User: The target is the cytotoxic translational repressor of a bacterial toxin-antitoxin stability system.

Target sequence: MQYKLKFTDEAKEVLEILKINDEKKHKKVMKTLGFMEKNLRHASLKTHEYDSLKGPNKEKVFEAYVENNTPAAYRIFWYYGPDQYELTILTITPHP

Starting binder: NMSAEELEKEVLALAEALEKEMEAAREEIRKDSPALMLQYLNIKNALKLIKMQAENGNKADKKQALKDAKEQKKLFKQVMKDLKKVKAAKAQ

The structures and binding effects here, however plausible, are computed rather than measured.

The first trial makes N45G in the binder's second helix and D82R in its third. The start has no reliable placement on the target, so neither old residue has known contacts. True or false: the variant and the start are predicted to bind about equally?

Expert: False; the variant is predicted to bind better and becomes the running best. G45 grazes target T91, while R82 makes no lasting contact. Glycine may let the helix settle closer, but these sparse contacts explain little.

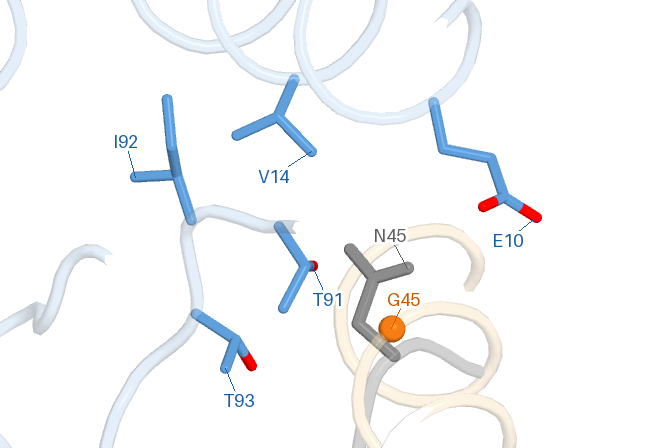
N45G near target E10, V14, T91, I92 and T93, with the old side chain gray, the new one orange and target residues blue. Here and below, any dashes link polar atoms that lie close in one sampled model; the text counts only contacts that most of the models share.

User: Next come G45N, at that light contact with target T91, and D61K, where the third helix rests on target S52. Predicted gain, loss or wash?

Expert: A large loss, so both are dropped. The variant has no dependable docking. Asparagine may crowd this version of the interface, or the charge reversal may be responsible.

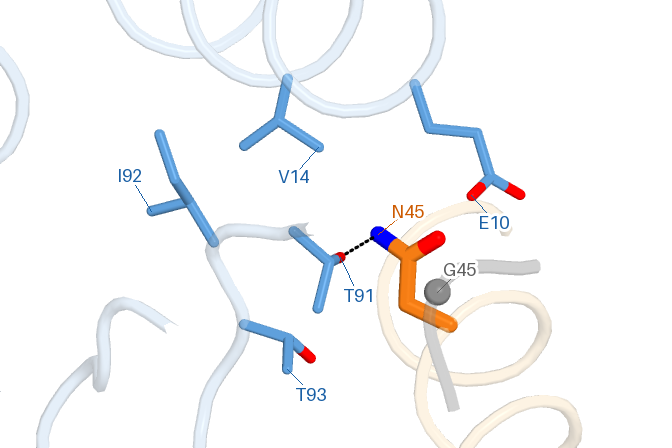
G45N beside target E10, V14, T91, I92 and T93.

User: In the binder's second helix, L49 lies against target L53, F77 and T91, and M52 against target L90. Is predicted binding worse or better with L49E and M52F?

Expert: Far worse, with no trustworthy complex, and neither stays. Burying glutamate against a largely nonpolar patch is probably costly, though the rigid phenylalanine could also fit badly.

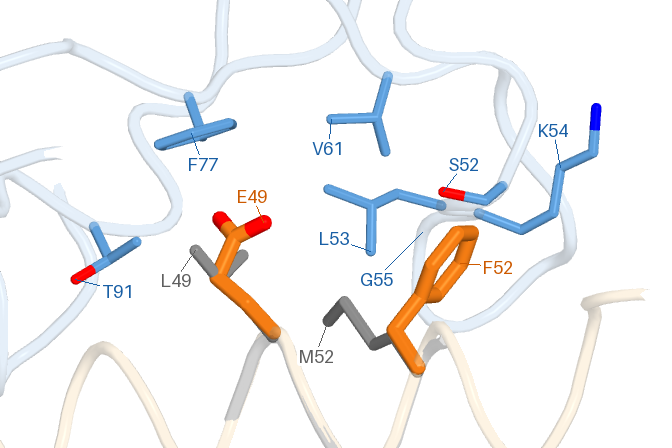
L49E and M52F, overlaid on the earlier design's pose, near target S52, L53, F77 and T91.

User: Binder L41 sits on target E13, V14 and I17, and L49 still meets target L53, F77 and T91. Do L41N and L49Y help or hurt in the prediction?

Expert: They hurt badly, leaving the binder's position uncertain, so both leucines remain. Asparagine offers a helix's greasy face little, and tyrosine may be too bulky at 49. Either could account for the loss.

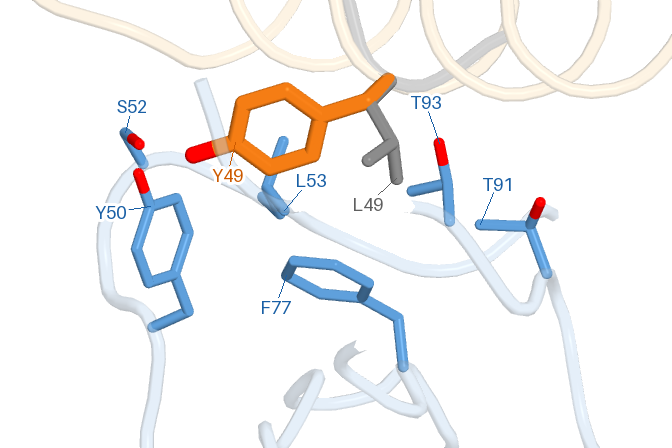
L49Y, overlaid on the earlier design's pose, near target Y50, L53, F77 and T91.

User: In the second helix, binder P34 only brushes target I17, I20 and N21, while L38 leans on target I17 and L18. Do P34I and L38Q bring stronger predicted binding than the running best has?

Expert: Yes, and both carry forward. I34 nestles against target I17 and N21. Q38 keeps the leucine's contacts and hydrogen-bonds to target N21. Isoleucine plausibly covers this exposed helix better than proline, although the pair leaves the credit open.

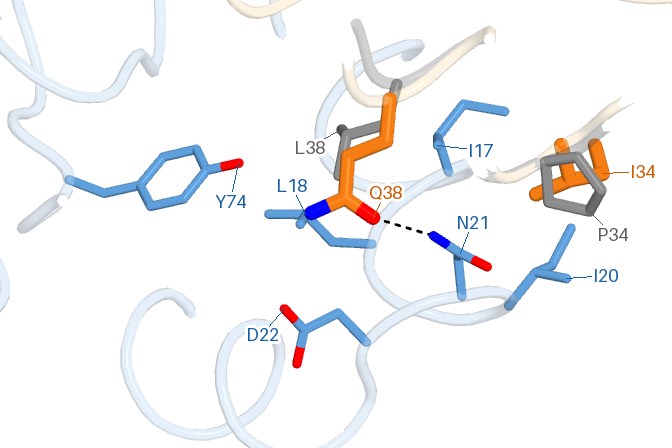
L38Q and P34I by target I17, L18, I20 and N21.

User: Now L41Y and N42I. Binder L41 touches target E13, V14 and I17; its neighbor N42 hydrogen-bonds to target Y74 and rests on P94. True or false: the variant and the running best are expected to bind about equally?

Expert: False; predicted binding is worse, and both are discarded. Y41 adds contact with target E10 and a hydrogen bond to E13, and binder K44 also reaches E10. But I42 retains only target P94. Losing the bond to Y74, or accommodating a ring, may outweigh the additions.

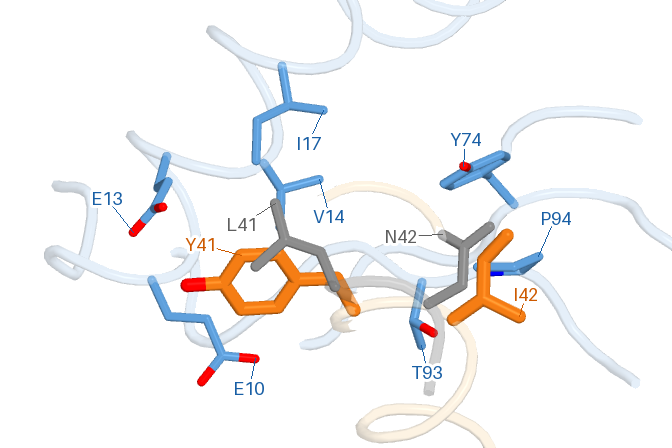
L41Y and N42I among target E10, E13, V14, I17, Y74 and P94.

User: Quick check on L41F alone, at the same leucine over target E13, V14 and I17: computed gain, loss or wash?

Expert: Loss, so leucine stays. F41 keeps those partners and reaches target E10, as does binder K44. The contacts alone don't explain the drop. With tyrosine also part of a weaker variant, an aromatic ring probably fits here less comfortably than leucine.

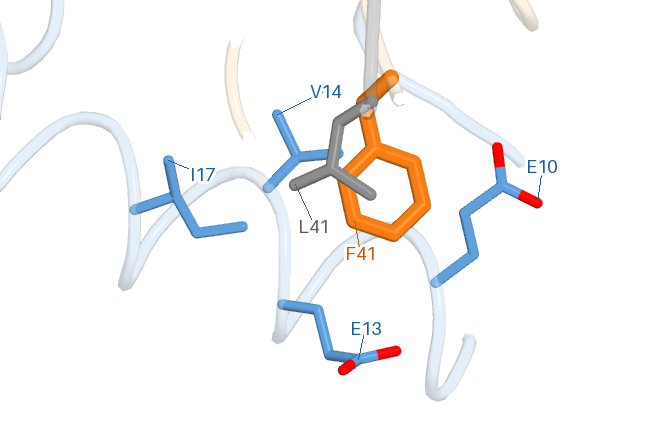
L41F against target E10, E13, V14 and I17.

User: Binder N42 bonds to target Y74 and touches P94, and binder M52 now lies on target L53. Is modelled binding worse or better with N42M and M52K?

Expert: Much worse, with no convincing arrangement, so neither is kept. Methionine cannot replace asparagine's amide as a partner for the tyrosine, and lysine brings charge to a nonpolar contact. Both are plausible causes.

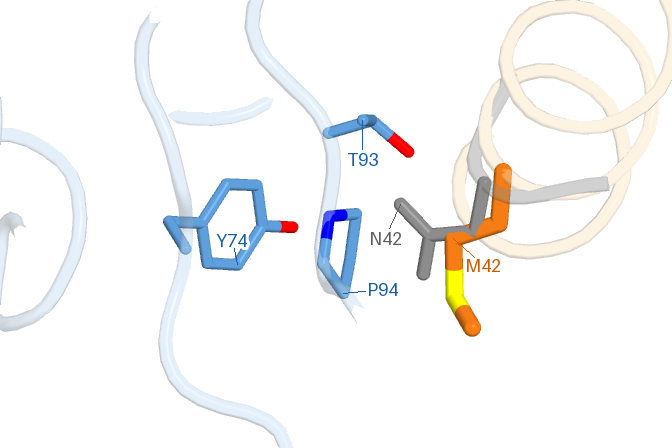
N42M near target Y74, T93 and P94.

User: Binder Q38 touches target I17 and L18 and hydrogen-bonds to N21. Is Q38L expected to help or hurt?

Expert: Neither, and the running best keeps Q38. Leucine contacts the same residues without the hydrogen bond. That bond therefore seems dispensable, which suggests P34I supplied most of the earlier gain.

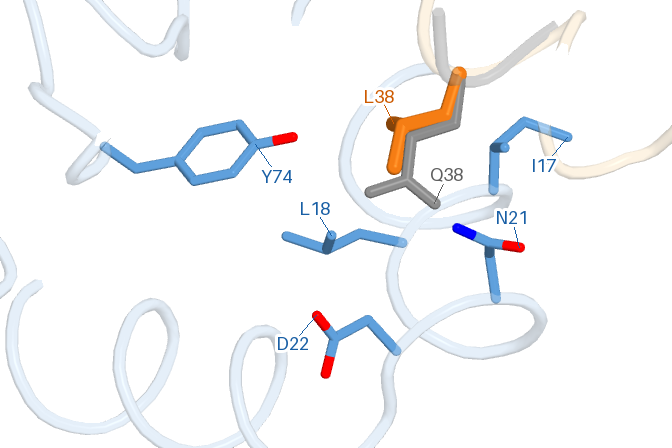
Q38L beside target I17, L18, N21, D22 and Y74.

User: Binder G45 now skims target E10 and T93, and K48, a turn along, forms a salt bridge with that E10. Do G45A and K48N strengthen predicted binding?

Expert: No; it roughly matches the running best, which is unchanged. A45 fits against target T93, and N48 hydrogen-bonds to E10. There appears to be room for a side chain at 45, and a neutral partner may suffice for E10, unless opposing effects cancel.

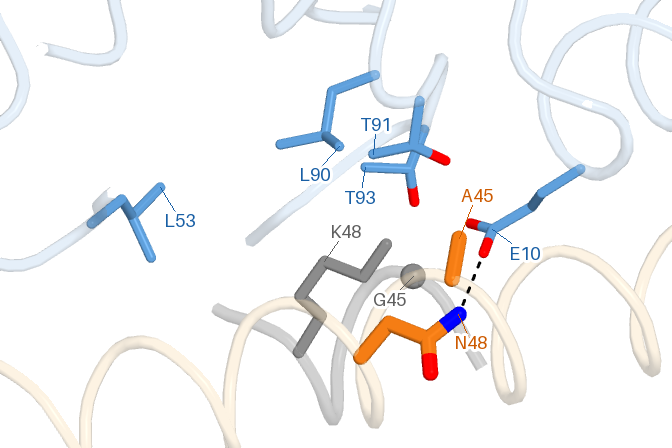
G45A and K48N near target E10, T91 and T93.

User: The next trial pairs M37Y with G45N in the second helix. Binder M37 lies on target I17, and G45 is just within reach of target E10 and T93. True or false: predicted binding stays about equal?

Expert: False; it improves, making this the running best. Y37 spreads across target E13 and I17 and hydrogen-bonds to E13. N45 lightly touches target E10, V14, T91, I92 and T93. Binder Q53 gains target S52, while binder L41 loses target V14.

Tyrosine plausibly suits a spot offering both a nonpolar surface and a carboxylate, though its effect isn't isolated. The asparagine's return shows that glycine is not essential in this setting.

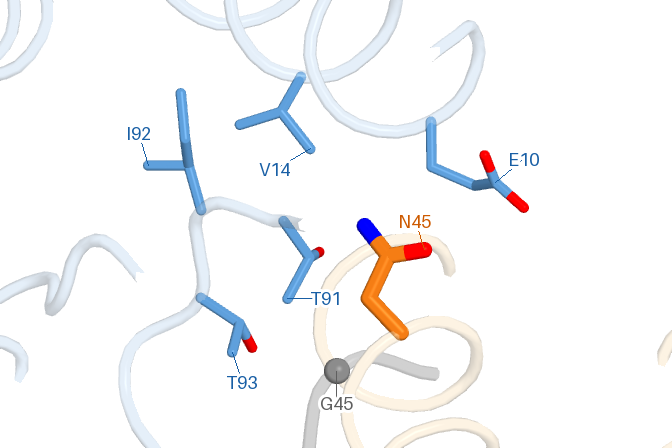
G45N among target E10, V14, T91, I92 and T93.

User: What about Y37V and M52E? Binder Y37 covers target I17 and bonds to E13, while binder M52 meets target L53. Predicted gain, loss or wash?

Expert: A heavy loss, with no settled binding position, and both are rejected. Valine lacks tyrosine's reach and hydroxyl, and glutamate is likely a poor neighbor for leucine. Their shares can't be separated.

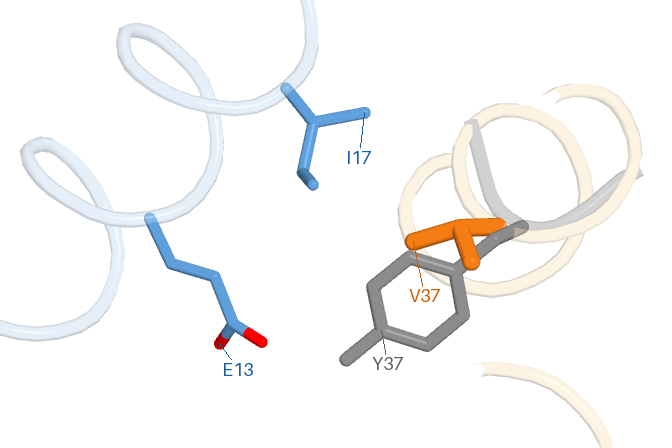
Y37V near target E13 and I17.

User: Take Y37R, at that same contact with target E13 and I17, together with Q53E, where the binder's second helix touches target S52. Is computed binding worse or better?

Expert: Far worse; the model cannot place the binder reliably, so Y37 and Q53 remain. Arginine could in principle pair with target E13, but may miss the ring's fit on I17. Glutamate might instead hold its charge in an awkward spot.

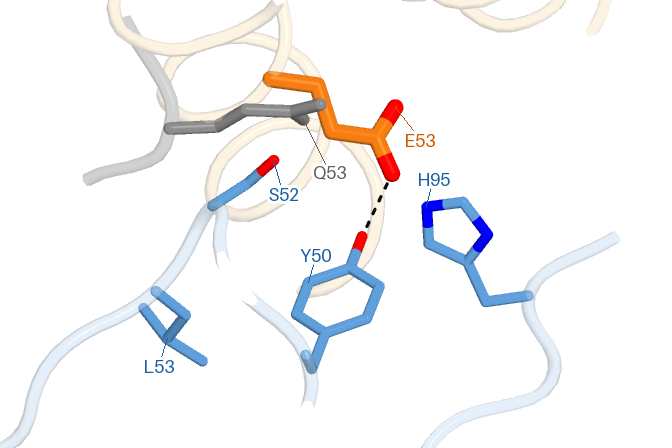
Q53E near target Y50, S52, L53 and H95.

User: Binder A46, in the second helix, brushes target T93 and H95, and D68, in the third, grazes target P96. Should A46S and D68Y help or hurt, going by the prediction?

Expert: They help, and both join the running best. S46 hydrogen-bonds to target T93 and the backbone of H95, while Y68 rests on target P96. A small hydroxyl probably suits the exposed polar groups of the target's tail, and aromatic rings often stack well on proline. Either or both may contribute.

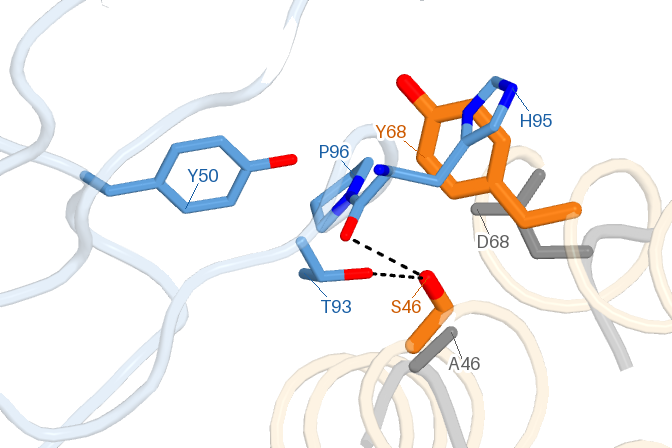
A46S and D68Y by target Y50, T93, H95 and P96.

User: Binder Q38 now touches target I17 and L18 and hydrogen-bonds to N21, D22 and Y74. Q72, in the binder's third helix, just reaches target H95. Do Q38V and Q72A yield stronger predicted binding?

Expert: No, it weakens sharply, no credible complex emerges, and both glutamines stay. Since leucine was tolerated at 38, lost hydrogen bonds may not be the whole story. Valine is shorter and less favorable in a helix, and Q72A may also matter.

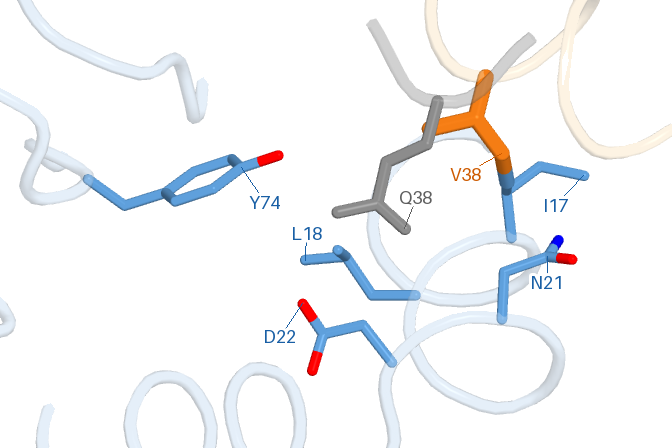
Q38V near target I17, L18, N21, D22 and Y74.

User: Binder Q53 hydrogen-bonds to target Y50 and lies against target S52. True or false: the Q53D variant and the running best are predicted to bind about equally?

Expert: False; the variant is predicted to bind better and is kept. D53 rests on target Y50 and hydrogen-bonds to Y50, S52 and H95.

Elsewhere, binder N45 settles on target T93, S46 bonds to the backbone of target P94, and L49's backbone bonds to target Y50. Binder Q38 gives up its bond to target Y74, and L49 leaves target L53 and T91.

Aspartate's short reach probably positions its carboxylate well among these hydrogen-bond donors. The longer glutamate fared badly, though it came with Y37R.

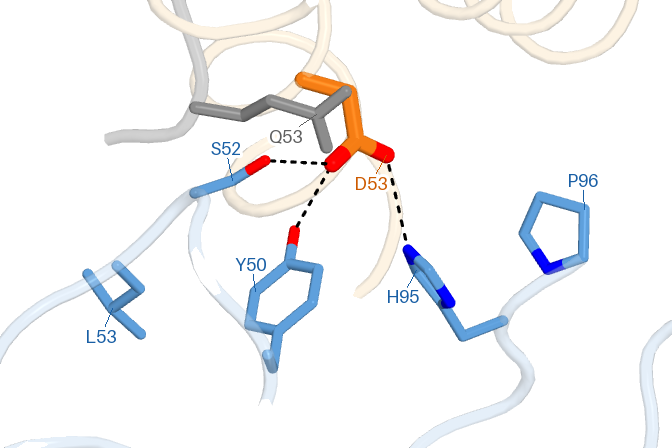
Q53D among target Y50, S52, L53, H95 and P96.

User: Which design is best overall?

Expert: That Q53D variant, which has a confident modelled interface and is predicted to bind far better than the start. It carries P34I, M37Y, L38Q, A46S, Q53D, D68Y and D82R, with asparagine restored at 45.

Final binder: NMSAEELEKEVLALAEALEKEMEAAREEIRKDSIALYQQYLNIKNSLKLIKMDAENGNKADKKQALKYAKEQKKLFKQVMKRLKKVKAAKAQ

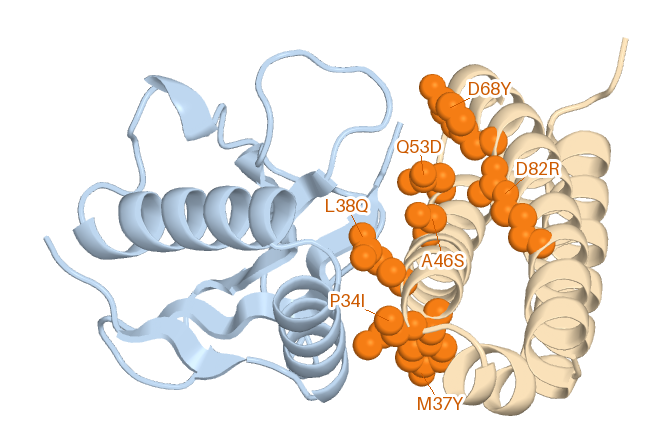
The whole final complex, with the target pale blue, the binder pale orange and side chains that differ from the start as orange spheres.

User: What does this target want from a binder?

Expert: The predictions favor one binder helix carrying most of the interface. Against the target's helix around I17, they favor isoleucine at binder 34, tyrosine at 37, glutamine or leucine at 38, and leucine at 41. Binder R26 and K48 form salt bridges with target E13 and E10 respectively, though the latter looks replaceable.

Along target Y74 and T93 to P94, the preference is for compact polar side chains, binder N42 and S46, with glycine, alanine or asparagine at 45 depending on context. Binder L49 and M52 supply nonpolar contact at target F77 and L53 respectively. Binder D53, the best-isolated gain, links target Y50, S52 and H95, while binder N56 bonds to the backbone of target S52 and binder Y68 covers target P96.

The predictions argue against aromatic rings at binder 41. Less firmly, because the mutations came in pairs, they disfavor charged or aromatic residues at 49 and 52, nonpolar ones at 42, valine at 37 or 38, and arginine at 37.